Interviewer: What is the starting design, and how does it sit on its target, a DUF4258 domain-containing protein from Archaea?

The target sequence: MNVSKFEINIKRHALERAMQRGVTPDMIEATIYGGKIIKHAKNHLKFIKQYKNFKVICIDRIQGEKIIIVTIEVYKK

The starting design: DEEEEIDEALLARLEEASPEAARVARRMGKKGYKKTKRGRRIPIMWIRSMLELADDPELLRPFLAWWERWRAQ

Here is the predicted structure of the unmutated complex.
Amino acid sequence: MNVSKFEINIKRHALERAMQRGVTPDMIEATIYGGKIIKHAKNHLKFIKQYKNFKVICIDRIQGEKIIIVTIEVYKK
Amino acid sequence: DEEEEIDEALLARLEEASPEAARVARRMGKKGYKKTKRGRRIPIMWIRSMLELADDPELLRPFLAWWERWRAQ
Repeated sequence: MNVSKFEINIKRHALERAMQRGVTPDMIEATIYGGKIIKHAKNHLKFIKQYKNFKVICIDRIQGEKIIIVTIEVYKK
Repeated sequence: DEEEEIDEALLARLEEASPEAARVARRMGKKGYKKTKRGRRIPIMWIRSMLELADDPELLRPFLAWWERWRAQ
């Protein structure tokens, strides 16, 4: 899947979550463009970037030529 | 090249919606642009995020501060 061909739209809830969780703009970019891609359903994606002690997850929907990032989460291990 | 052309069109739309956000985008876009190999698409994503928040200053202002804060590092 070539993410660079999609228009990336980040919903306000996802932006709020990123700011609350200390996720930087660079981490979001790395997760979207360099992270692992998991397809859960026909129009649902996750982008996952693993760091040493946590991972960043973007939870997304595909609508046409758009990827809509619905939320951004951080999970500790 | 193409990155600058598209950025200017979106920045004009952003300036109509929020002159403050447009000023921040122009300043940060130039700096962030040089650090990212996918510059045009990545700045476009953030300009669209500012447009998403432009009708809600209570969310837009913290977003702009967040963007500038991590850049000060």

Designer: It is a 73-residue minibinder. Every structure and binding outcome here is a computer prediction, not a measurement. On the binder's third helix, M45 and W46 cover a largely hydrophobic patch that includes target I8, I10, P25, I28 and I32, while R48 pairs with target E7, and S49 and L53 meet target L15. Binder E52, D55 and D56 form salt bridges with target R12. From the fourth helix, L59, F63, W66, W67 and W70 line the surface running from target R12 past M19 to P25.

Interviewer: What does the first trial, E52D, do?

Designer: It leaves predicted binding about the same. The shorter aspartate keeps both the salt bridge and the backbone hydrogen bond to target R12, although binder L53 slips off target L15. The change is not kept.

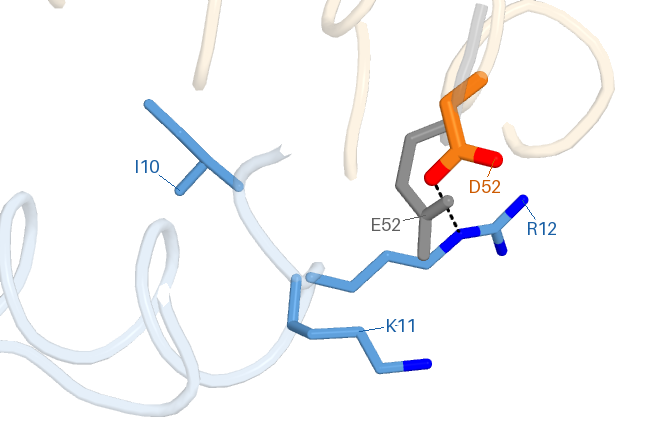
E52D beside target I10, K11 and R12, with the old side chain in gray, the new one in orange and target residues in blue. The close-ups each come from a single predicted structure, whose polar contacts are dashed; only those that persist from model to model count as bonds in the text.

Interviewer: And removing the charge with E52N?

Designer: Again the prediction is level. The salt bridge goes, as does binder L53's contact with target L15, but the backbone hydrogen bond remains. This charge seems dispensable, perhaps because binder D55 and D56 also pair with target R12.

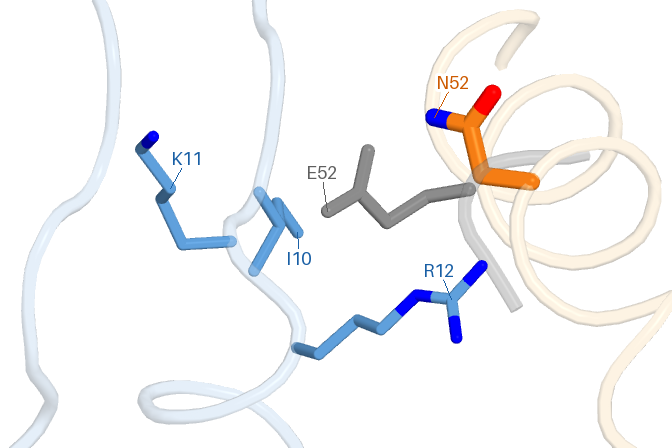
E52N with target I10, K11 and R12.

Interviewer: What about W46R, in the third helix?

Designer: That brings a large predicted loss. Tryptophan lies against target I10, P25, I28 and E29 and donates a hydrogen bond to E29. With arginine, the binder cannot be placed reliably. A flexible, charged side chain probably suits this mostly nonpolar site poorly.

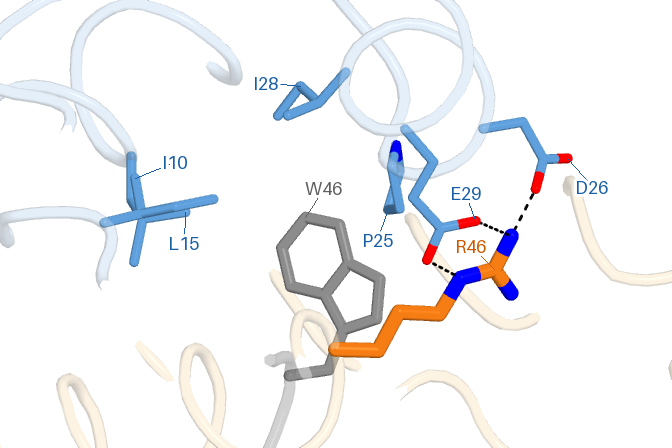
W46R with target I10, L15, P25, D26, I28 and E29.

Interviewer: How does P62E fare, in the fourth helix?

Designer: It gives a predicted gain and becomes the best design so far. Both residues only graze target M19, so the contacts don't explain it. Proline lacks the backbone NH that a helix uses for hydrogen bonding, and replacing it may steady the helix carrying binder F63 and W66.

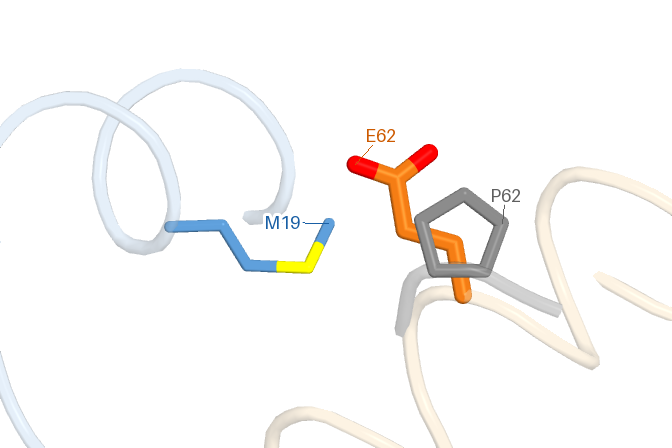
P62E near target M19.

Interviewer: With E62 carried forward, what does M45F do?

Designer: There is no clear predicted gain or loss. In this design, methionine and phenylalanine both reach target I8, I10, I32 and Y33. The patch appears to accept either large hydrophobic side chain, and methionine stays.

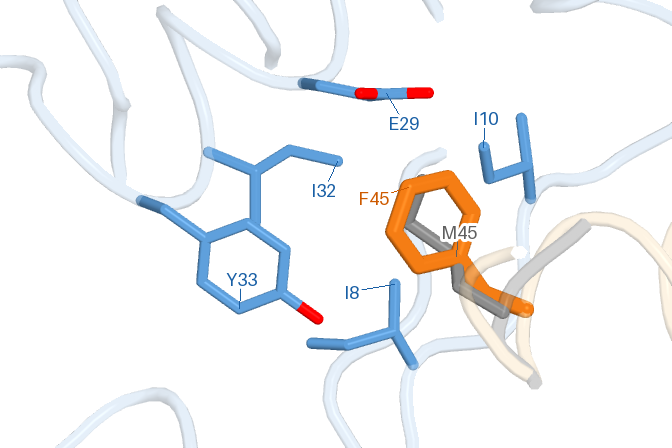
M45F with target I8, I10, E29, I32 and Y33.

Interviewer: And W46F?

Designer: Predicted binding holds about steady. Phenylalanine still covers target I10, P25 and I28 but gives up E29 and its hydrogen bond. Elsewhere, binder M45 leaves target I32, binder R38 and R41 engage target Y33, and binder W70 hydrogen-bonds to target D26. Those additions may compensate, but the change is not kept.

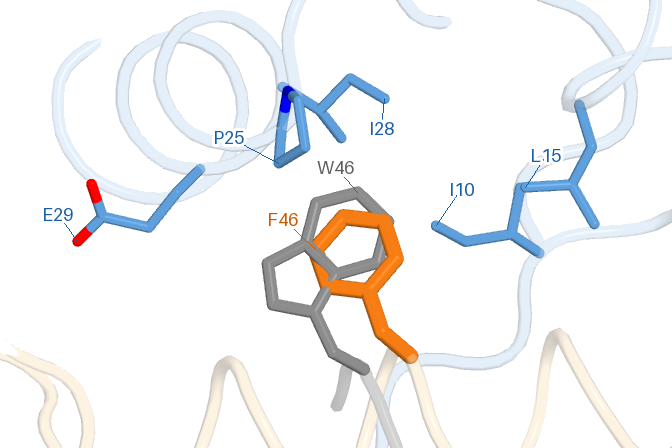
W46F with target I10, L15, P25, I28 and E29.

Interviewer: What happens with W46V?

Designer: The predicted loss is large. Of tryptophan's four partners, valine retains only target P25. Neighbouring contacts shuffle, with binder M45 taking up target I28 as binder W66 leaves it. Valine is hydrophobic, but apparently too short to span the site.

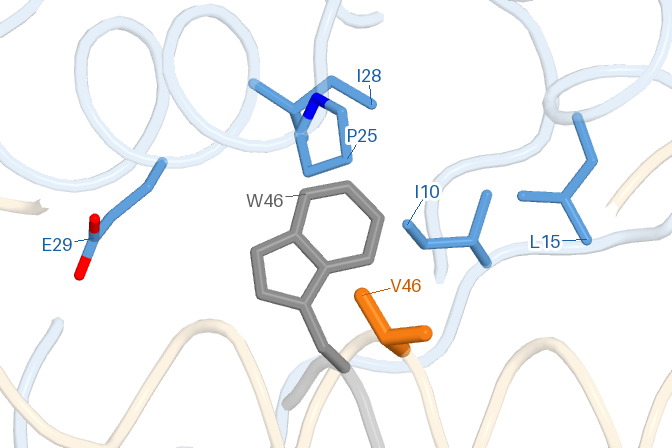
W46V with target I10, L15, P25, I28 and E29.

Interviewer: What about R71K, near the end of the fourth helix?

Designer: It is a predicted gain, and K71 joins E62 in the best design so far. Arginine rests on target P25 and forms salt bridges with target D26 and E29, whereas lysine makes no lasting contact. The contacts don't account for the gain, which is a caution against assuming that every modelled salt bridge helps.

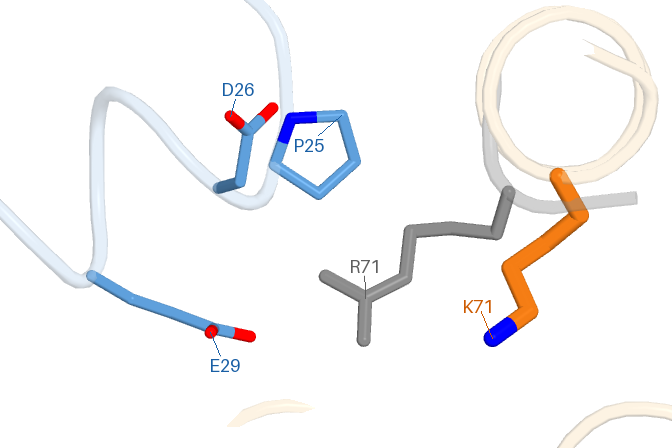
R71K with target P25, D26 and E29.

Interviewer: And its neighbour, with W70G?

Designer: That trial shows a predicted loss. Tryptophan covers target T24, P25 and D26 and hydrogen-bonds to D26, while glycine only brushes the last two. Some contacts appear elsewhere, but binder R38 and I42 lose target Y33. Removing the ring probably costs useful packing, and glycine may also loosen the helix.

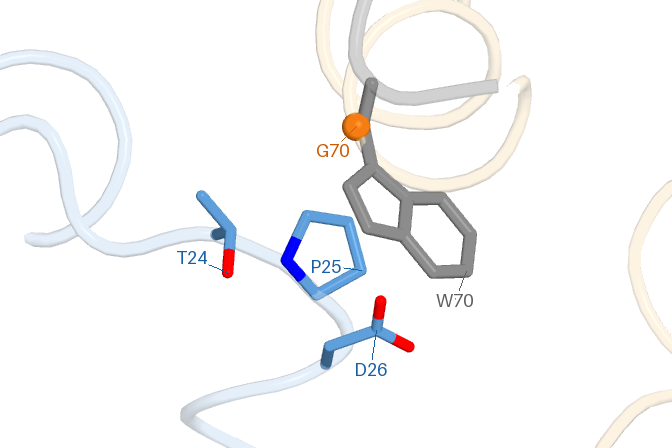
W70G with target T24, P25 and D26.

Interviewer: How does W46F fare now that K71 is present?

Designer: This time it gives a predicted loss. Phenylalanine again keeps target I10, P25 and I28 and drops the hydrogen bond to target E29. Now the binder's own Y33 also lets go of that glutamate, although binder M45 moves against it. The same change can evidently cost more in a slightly different design.

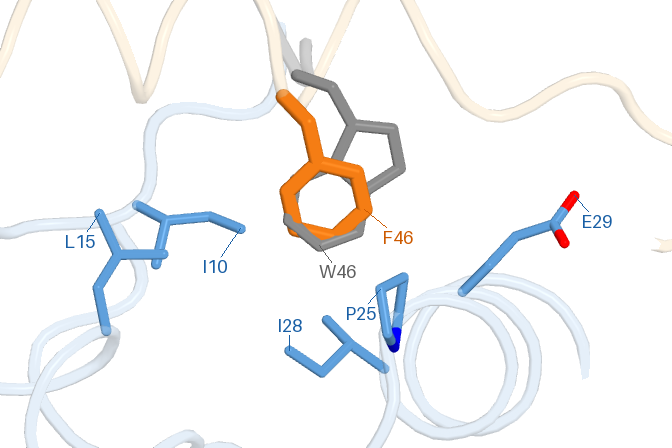
W46F in the K71 design, with target I10, L15, P25, I28 and E29.

Interviewer: What does L59A do, in the fourth helix?

Designer: The prediction hardly moves. Leucine lies along target R12 and E16, and alanine holds neither. Packing against these flexible, charged residues seems to contribute little. Leucine stays.

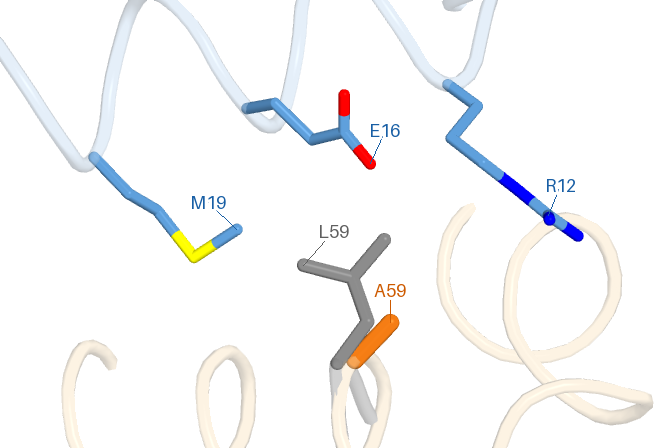
L59A with target R12, E16 and M19.

Interviewer: And L53W, in the third helix?

Designer: It produces a predicted loss. Leucine fits against target R12 and L15. Tryptophan keeps L15 but trades R12 for target I10, hydrogen-bonding to its backbone. Among other shifts, binder S49 loses target L15 and binder Y33 loses target E29. The bulky ring may disturb the surrounding fit by more than its new contacts repay.

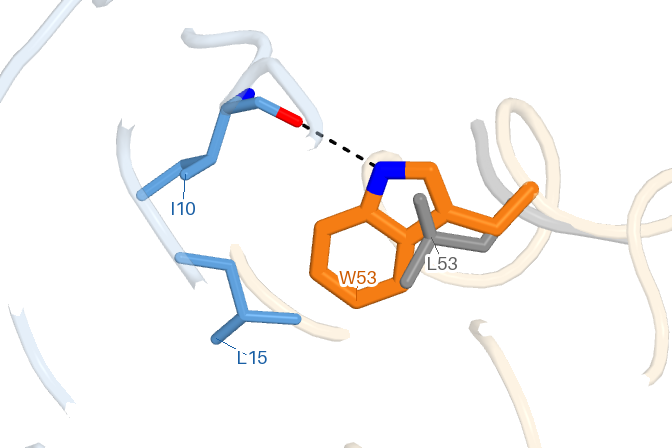
L53W with target I10 and L15, the old binder overlaid on the new pose.

Interviewer: What about R38M, in a binder loop?

Designer: Predicted binding is essentially unchanged. Both side chains lean on target Y33, which suggests that this contact needs no positive charge. Arginine is retained.

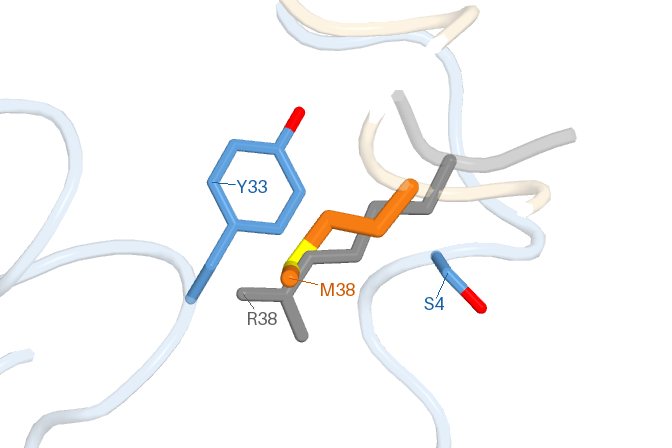
R38M with target S4 and Y33.

Interviewer: How does E52Y turn out?

Designer: As a predicted loss. In the best design so far, glutamate lies against target K11 and R12, with hydrogen bonds to R12 that involve the backbone of each chain. Tyrosine turns to target N9 instead, and binder S49 loses target L15, though binder D56 regains its salt bridge. Aspartate and asparagine both keep a backbone hydrogen bond to target R12 in the earlier trials, so losing that link may matter more than losing the charge.

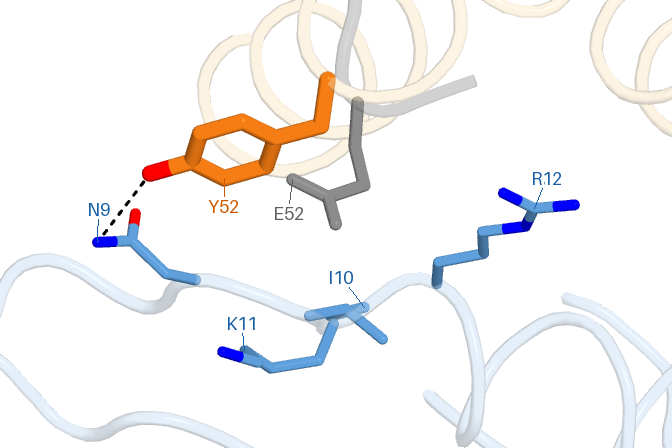
E52Y with target N9, I10, K11 and R12.

Interviewer: And Y33A, at the binder's own loop tyrosine?

Designer: A predicted loss follows. The tyrosine touches target E29 and hydrogen-bonds to it, and alanine does neither. Binder R38 also comes away from the target's Y33, so the binder's tyrosine may help position the loop as well.

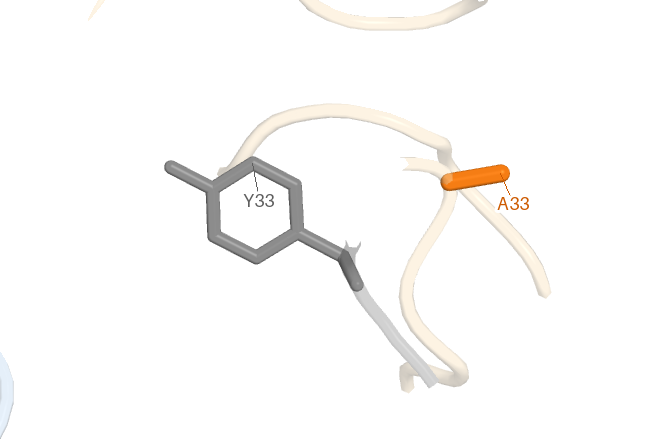
Binder Y33A, the old binder overlaid on the new pose, with no target residue near enough to draw.

Interviewer: What does W46I do?

Designer: It gives a predicted loss. Like valine, isoleucine reaches only target P25, giving up I10, I28 and E29. Nearby contacts rearrange, and binder Y33 loses target E29 too. A branched aliphatic side chain seems unable to replace the broad face of an aromatic ring here.

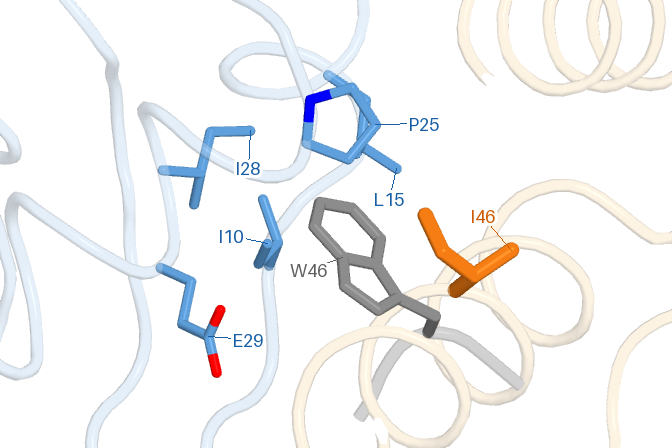
W46I with target I10, L15, P25, I28 and E29.

Interviewer: And putting proline back with E62P?

Designer: That is a predicted loss, so glutamate stays. Either residue barely reaches target M19, and binder I42 loses target Y33. The result mirrors P62E and fits an effect on the helix more than on direct contact.

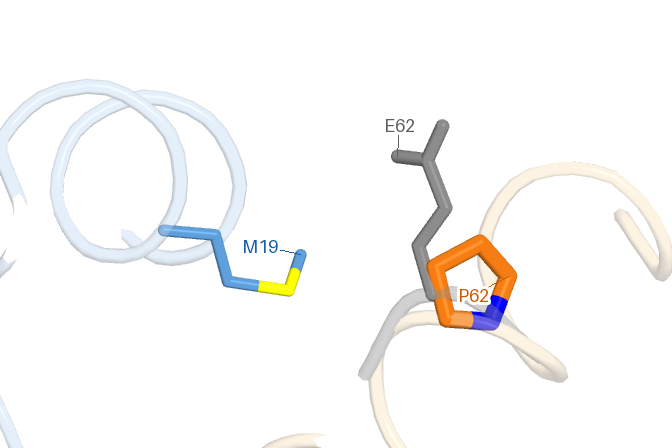
E62P near target M19.

Interviewer: What happens with L53K?

Designer: It causes a large predicted loss. Leucine sits against target R12 and L15, but with lysine no dependable arrangement of the complex emerges. A positive charge is probably unwelcome between an arginine and a hydrophobic leucine.

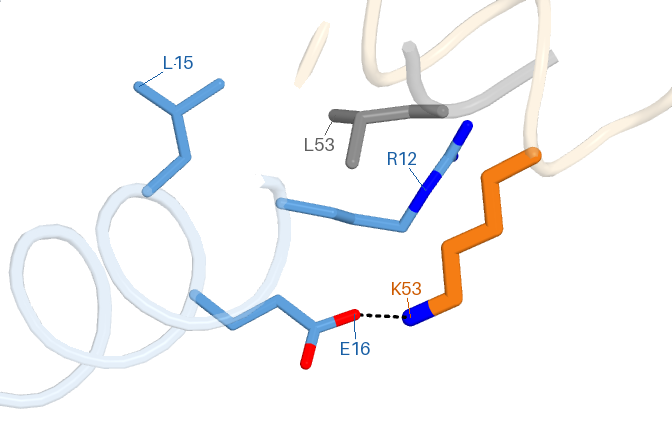
L53K with target R12, L15 and E16.

Interviewer: What about D7A, in the first helix?

Designer: It yields a predicted gain and is kept. Neither residue has a stable contact with the target. Elsewhere, binder E62 settles onto target M19, while binder R38 and I42 lose target Y33 and I42 also leaves target E29. These shifts offer no clear explanation. Alanine favors helices more than aspartate does, so the benefit may lie in the binder's own fold.

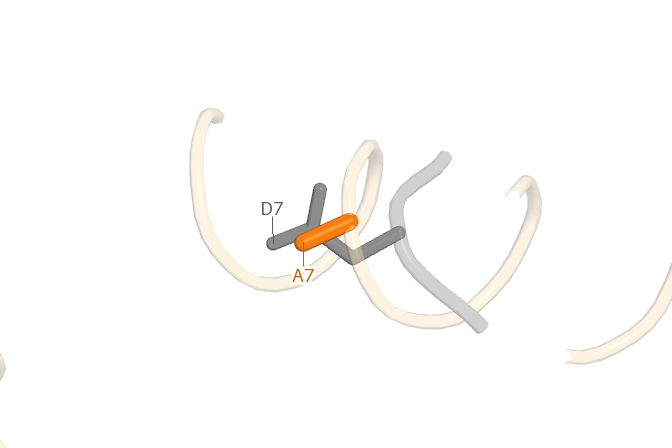
D7A, with no target residue near enough to draw.

Interviewer: Which design is best overall?

Designer: The one carrying D7A, P62E and R71K. Together they give a large predicted gain over the start, with a confidently modelled interface.

Its sequence: DEEEEIAEALLARLEEASPEAARVARRMGKKGYKKTKRGRRIPIMWIRSMLELADDPELLREFLAWWERWKAQ

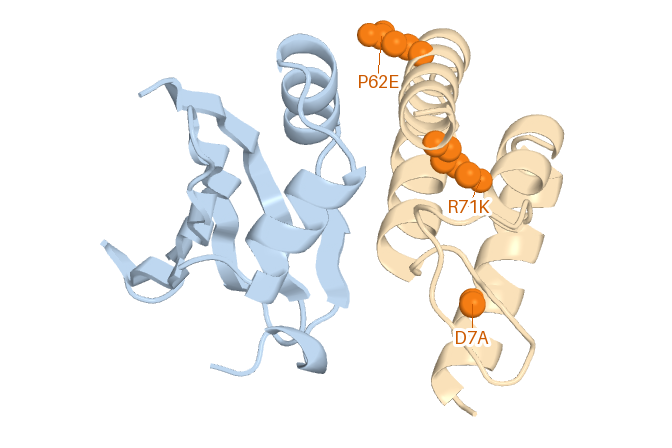
The whole final complex, with the target in pale blue, the binder in pale orange and the side chains changed by D7A, P62E and R71K as orange spheres.

Interviewer: So what does this target want from a binder?

Designer: The predictions favor broad aromatic cover around target P25. Binder position 46 is central, with tryptophan spanning target I10, P25 and I28 and hydrogen-bonding to E29, while phenylalanine is tolerated in only one of two settings. Binder W70 and Y33 also appear to need their side chains. Binder F63, W66 and W67 extend the cover, and R48 and S49 add contacts, though no trial changes them.

Near target R12 and L15, the predictions favor leucine at binder position 53 and a modest polar residue at 52 that preserves the backbone hydrogen bond. Binder position 45 accepts methionine or phenylalanine, and 38 and 59 seem forgiving. Outside the binder's main contacts, the preference is for alanine at 7, glutamate at 62 and lysine at 71. The things to avoid are positive charge at 46 or 53, branched aliphatic residues at 46, bulky rings at 52 or 53, stripping the rings from 33 or 70, and proline at 62.